# Minibinder mutations at the surface of RraA

The target was regulator of ribonuclease activity A (RraA) from Escherichia coli.

Target sequence: MKYDTSELCDIYQEDVNVVEPLFSNFGGRASFGGQIITVKCFEDNGLLYDLLEQNGRGRVLVVDGGGSVRRALVDAELARLAVQNEWEGLVIYGAVRQVDDLEELDIGIQAMAAIPVGAAGEGIGESDVRVNFGGVTFFSGDHLYADNTGIILSEDPLDIE

Starting minibinder: MLNLEGLSEEEAFALLDELLEEARNDKEGRKEVAREFFHYMFIVRDDVDFMDEYQRRVERYRR

All structures and binding outcomes described here were predicted by computation, and none was measured.

## Helix 3 and the helix 2 face

Step 1, Met51Phe/Tyr54Ile/Arg62Thr, ranked lower than the starting design. Binder Met51 had rested against target Phe42, binder Tyr54 had grazed target Ile124, and Arg62, in the binder's tail, had lain against target Glu122. The mutant could not be placed reliably on the target, so its contacts offered no explanation.

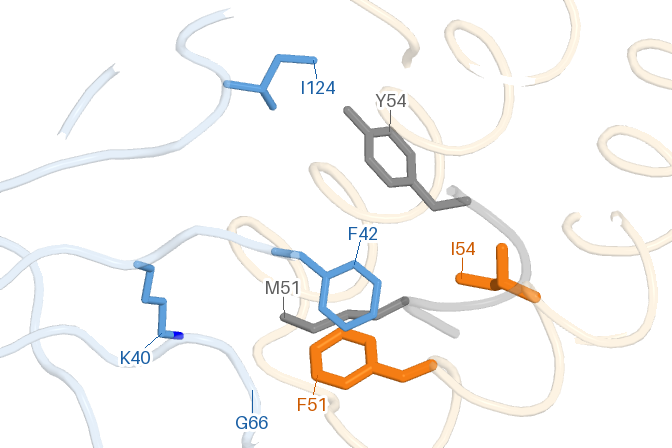
Met51Phe and Tyr54Ile near target Lys40, Phe42, Gly66 and Ile124, with old side chains in gray, new ones in orange and target residues in blue. Each close-up shows one of several predicted models, with close polar atoms joined by dashes; a bond that most other predictions lack is treated as absent in the text.

Step 2 tried Ala34Tyr/Asp52Glu/Gln55Ser and ranked about level with the start, which stayed the running best. Binder Ala34 had only brushed target Ile124, and binder Gln55 had leaned on target Phe42. Binder Asp52 had faced mixed charges, forming a salt bridge with target Arg70 while sitting close to target Glu43. Glutamate would presumably keep both the attraction and the repulsion, but the new pose was too uncertain to tell.

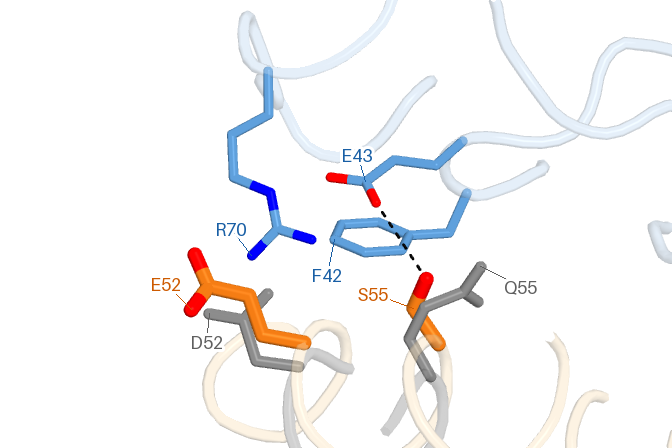
Asp52Glu and Gln55Ser beside target Phe42, Glu43 and Arg70.

With Phe38Asp/Asp46Glu/Val48Asp, step 3 ranked lower. Phe38, on binder helix 2, had covered target Lys40, Cys41, Ile124 and Gly125. Binder Asp46 had paired with that same lysine, which binder Val48 just reached. No dependable pose emerged. Trading a broad ring for a small carboxylate that is costly to bury was a plausible cause, though it was not tested alone.

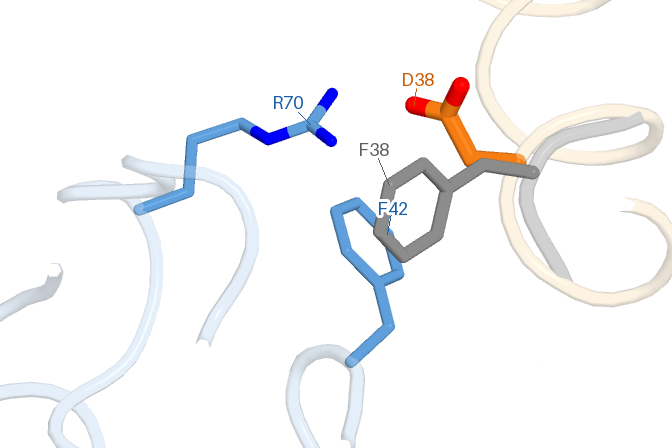
Phe38Asp with target Phe42 and Arg70, the old binder laid onto the new pose.

## Around target Arg70 and the end of helix 2

Asp52His, alone in step 4, left the ranking essentially unchanged. In place of the aspartate's salt bridge and charge conflict, the histidine packed against target Phe42 and Arg70 and hydrogen-bonded to target Glu43 and Arg70. Binder Glu59 gained a salt bridge to target Arg71, but binder Arg56 came near the like charge of target Arg70, and binder Ile43 left target Val129. Gains and losses may have cancelled, and the mutation was not kept.

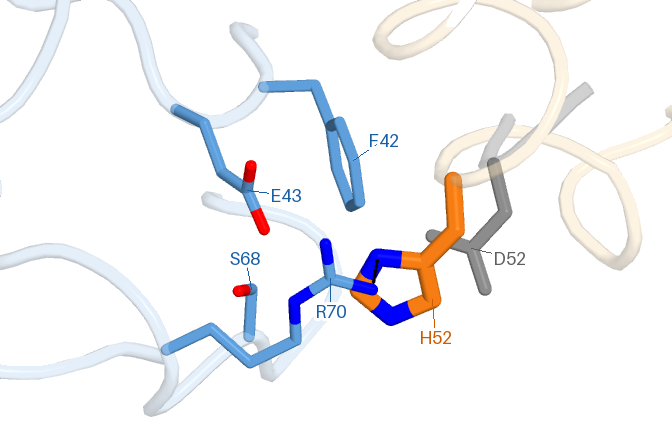
Asp52His among target Phe42, Glu43, Ser68 and Arg70.

Step 5 introduced His39Glu/Asp52Glu/Arg62Glu and ranked lower than the start. Binder His39 had packed against and hydrogen-bonded to target Glu126, while binder Arg62 had touched target Glu122. The new contacts could not be trusted, but both positions had faced acidic target residues, making repulsion a reasonable inference.

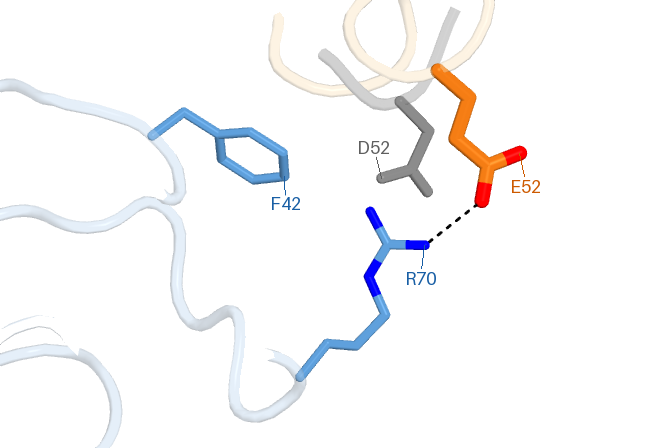
Asp52Glu near target Phe42 and Arg70.

In step 6, Arg45Leu ranked about the same as the start and was set aside. This residue at the end of binder helix 2 had made no lasting contact with the target. Even so, the mutant's placement was uncertain, perhaps a sign that the starting pose was only loosely defined.

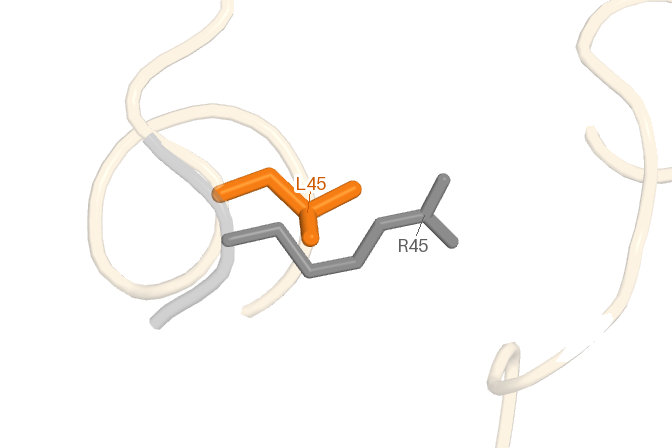
Arg45Leu, with no target residue close enough to be drawn.

## Target Phe42 and the Glu122 loop

Step 7, Lys31Asn/Met51Tyr/Asp52Tyr, ranked far higher and became the running best. On binder helix 3, Tyr51 kept the methionine's contact with target Phe42 and also reached target Gly66. Binder Tyr52 gave up the salt bridge to pack against target Phe42 and Arg70, removing a negative charge near target Glu43. On helix 2, binder Asn31 hydrogen-bonded to target Glu122, and binder Lys27 took over the salt bridge that Lys31 had made there. Binder Arg35 also bonded to the backbone of that glutamate, and binder Glu59 paired with target Arg71.

A neutral aromatic ring can lie against both a phenyl ring and the flat end of an arginine, which may have suited position 52. The three mutations arrived together, however, so none could take the credit alone.

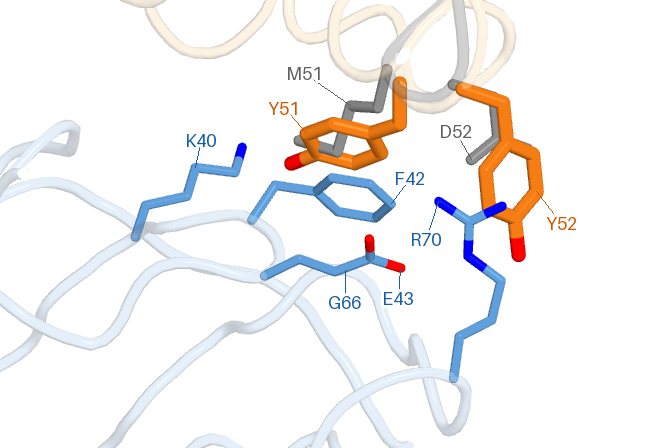
Asp52Tyr and Met51Tyr with target Lys40, Phe42, Glu43, Gly66 and Arg70.

Against this new running best, Leu7Met/Tyr52Glu/Gln55Ser ranked lower in step 8. Binder position 7 had no steady target contact in either form, and binder Ser55 still met target Phe42. Binder Glu52 touched target Arg70 but lost the tyrosine's contact with target Phe42, and binder Asp46 lost a salt bridge to target Arg130. The return of an acid in place of the ring at 52 seemed the likeliest cause.

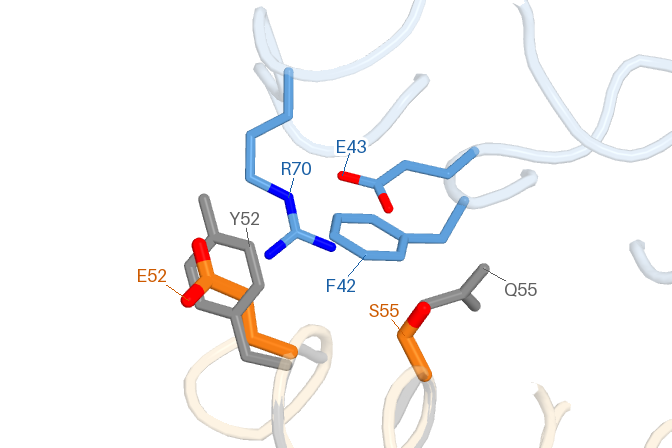
Tyr52Glu and Gln55Ser beside target Phe42, Glu43 and Arg70.

Step 9, Asp46Glu/Tyr51Glu/Glu59Trp, also ranked lower. In the binder's loop, Glu46 kept the salt bridge to target Arg130 but lost the one to target Lys40. Binder Glu51 paired with that lysine instead, staying on target Phe42 while leaving Gly66. Binder Trp59 exchanged a salt bridge with target Arg71 for packing.

Elsewhere, binder Arg35 let go of target Glu122 and Ile124, and the binder's own Phe42 lost its backbone hydrogen bond to target Lys40. The new charge pair apparently did not make up for these wider losses.

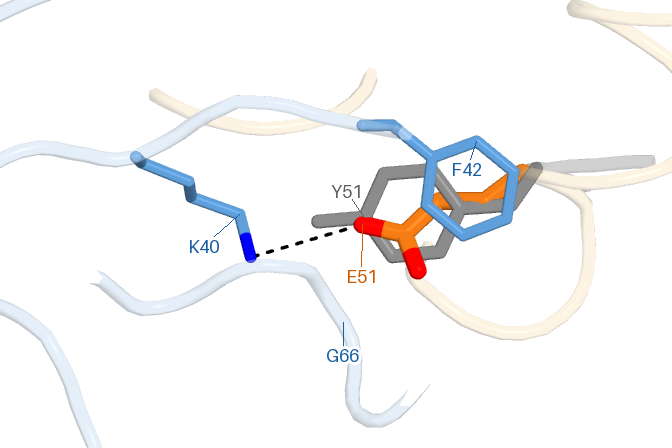
Tyr51Glu near target Lys40, Phe42 and Gly66.

## The polar residues of helix 2 and position 51

Glu36Asp made no real difference to the ranking in step 10 and was not carried forward. Neither acid at this helix 2 position steadily engaged the target. Binder Arg35 again lost target Glu122 and Ile124, binder Tyr52 slipped off target Phe42, and binder Arg63 approached target Arg71. Such contacts could evidently shift at little cost, which argued against explaining any result by one of them alone.

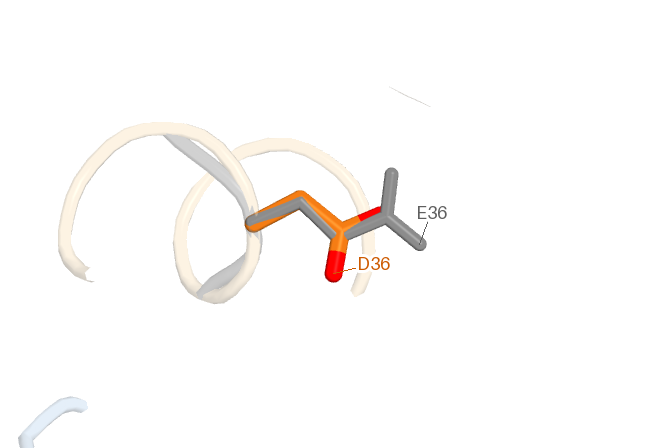
Glu36Asp, with no target residue near enough to show.

Step 11 combined Asn31Val/His39Asn/Tyr51Met and ranked far lower. Binder Val31 touched target Glu122, but its side chain could not hydrogen-bond, and the bonds from binder Lys27 and Arg35 to that residue vanished too. Binder Asn39 only skimmed target Gly125 and Glu126, without the histidine's hydrogen bond. Binder Met51 kept target Phe42 but not Gly66. Stripping polar partners from two target glutamates at once probably contributed to the drop.

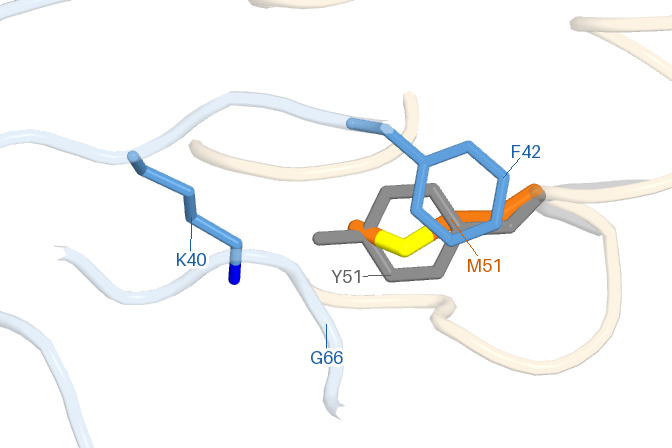
Tyr51Met near target Lys40, Phe42 and Gly66.

In step 12, Arg35Lys/Tyr51Leu/Gln55Asn ranked on a par with the running best and did not replace it. Binder Lys35 stayed against target Ile124 but lacked the arginine's hydrogen bond. Binder Leu51 and Asn55 both met target Phe42, and the asparagine also bonded to target Glu43. Binder Lys27 and Asn31 lost their bonds to target Glu122, possibly offset by new packing of binder His39 on target Glu126 and of binder Phe42 on target Lys40 and Cys41. Position 51 appeared not to need a ring.

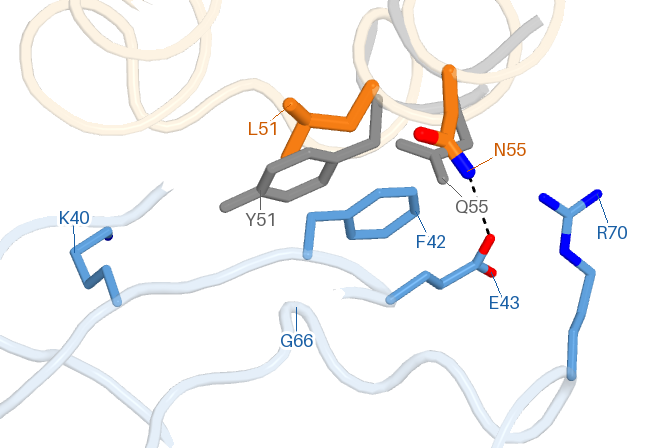
Gln55Asn and Tyr51Leu with target Lys40, Phe42, Glu43, Gly66 and Arg70.

Tyr51Met/Gln55Ala/Glu59Asp ranked higher in step 13, and all three mutations were carried forward. Binder Met51 and Ala55 both lay against target Phe42, although position 51 no longer reached target Gly66. Binder Asp59 lost the salt bridge to target Arg71 and remained near target Glu43. As in step 12, binder His39 gained packing on target Glu126, and binder Phe42 on target Lys40 and Cys41.

Alanine favors helices and offers a small nonpolar surface, which may have helped, but the contacts did not clearly explain the gain. Since Tyr51Met was tolerated here, the fall in step 11 more likely involved positions 31 and 39.

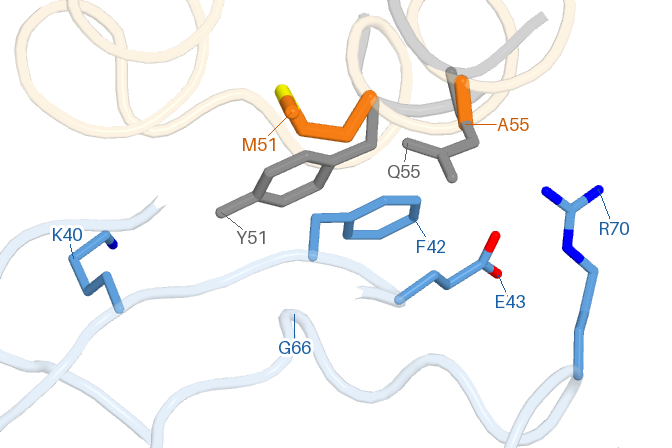
Gln55Ala and Tyr51Met with target Lys40, Phe42, Glu43, Gly66 and Arg70.

## Helix 1 and the patch around target Lys40

Step 14, Ala12Leu, ranked higher and became the running best. This position on binder helix 1 had no stable target contact before or after, and the only interface change was that binder Phe42 left target Cys41. The contacts did not account for the result; leucine may have improved packing within the binder itself.

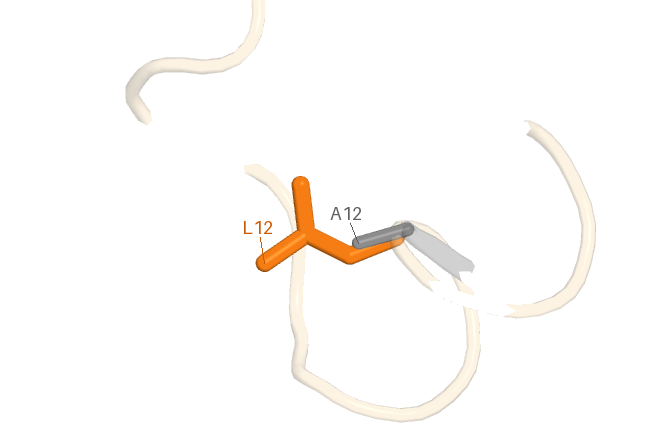
Ala12Leu, with no target residue within drawing range.

With Phe38Ser/Phe42Tyr/Ile43Ala, step 15 ranked far lower. All three original binder residues had pressed against target Lys40. Binder Phe38 had also covered target Cys41, Ile124 and Gly125, binder Phe42 had reached target Gly66, and binder Ile43 had met target Glu126. The mutant had no reliable pose. Shrinking two large nonpolar side chains probably hollowed out this patch, consistent with step 3, though the individual effects were not separated.

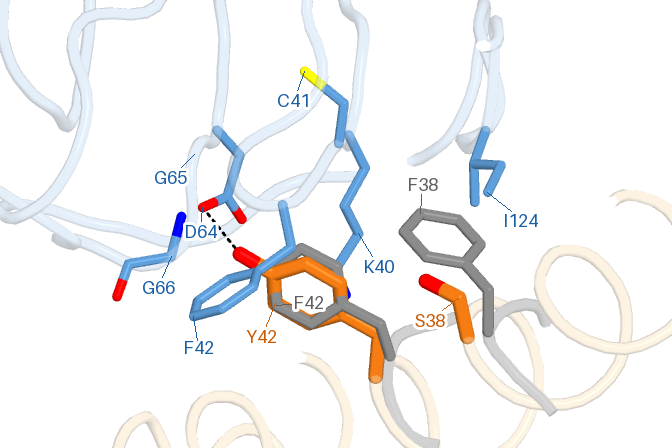
Binder Phe42Tyr and Phe38Ser with target Lys40, Cys41, Phe42, Asp64, Gly65, Gly66 and Ile124.

## The whole interface

The best design came from step 14 and carried Ala12Leu/Lys31Asn/Asp52Tyr/Gln55Ala/Glu59Asp, with position 51 back at methionine. It ranked far higher than the start, and its interface was predicted with confidence.

Final minibinder: MLNLEGLSEEELFALLDELLEEARNDKEGRNEVAREFFHYMFIVRDDVDFMYEYARRVDRYRR

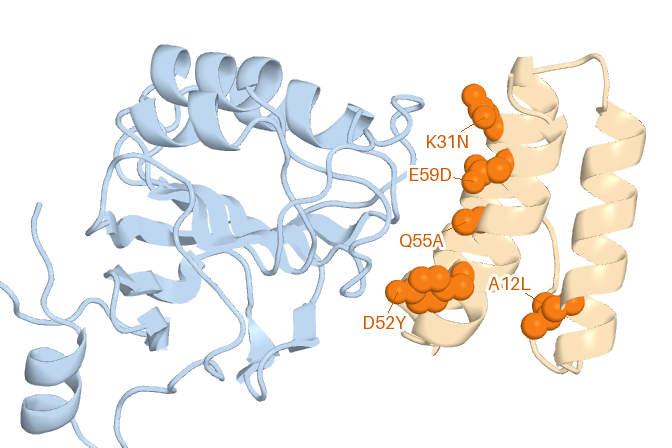
The final complex, with the target in pale blue, the binder in pale orange and side chains that differ from the start as orange spheres.

The predictions favored a binder with two nonpolar patches. On helix 2, large side chains at binder Phe38, Phe42 and Ile43 gathered around target Lys40, with Phe38 extending to target Ile124. On helix 3, binder positions 51, 52 and 55 met target Phe42. The favored combination there was an uncharged packing residue such as methionine at 51, a tyrosine at 52 that also reached target Ser68 and Arg70, and a small alanine at 55. Away from the interface, leucine was preferred over alanine at binder position 12.

Around these patches, the predictions favored polar partners for the target's charges: binder Lys27 and Asn31 for target Glu122, binder His39 for target Glu126, and binder Asp46 for target Lys40. The changes to avoid, all inferred from combined mutations, were shrinking the nonpolar face of helix 2, removing the hydrogen bonds at binder positions 31 and 39 together, and placing acids at binder positions 38, 39, 51 or 52.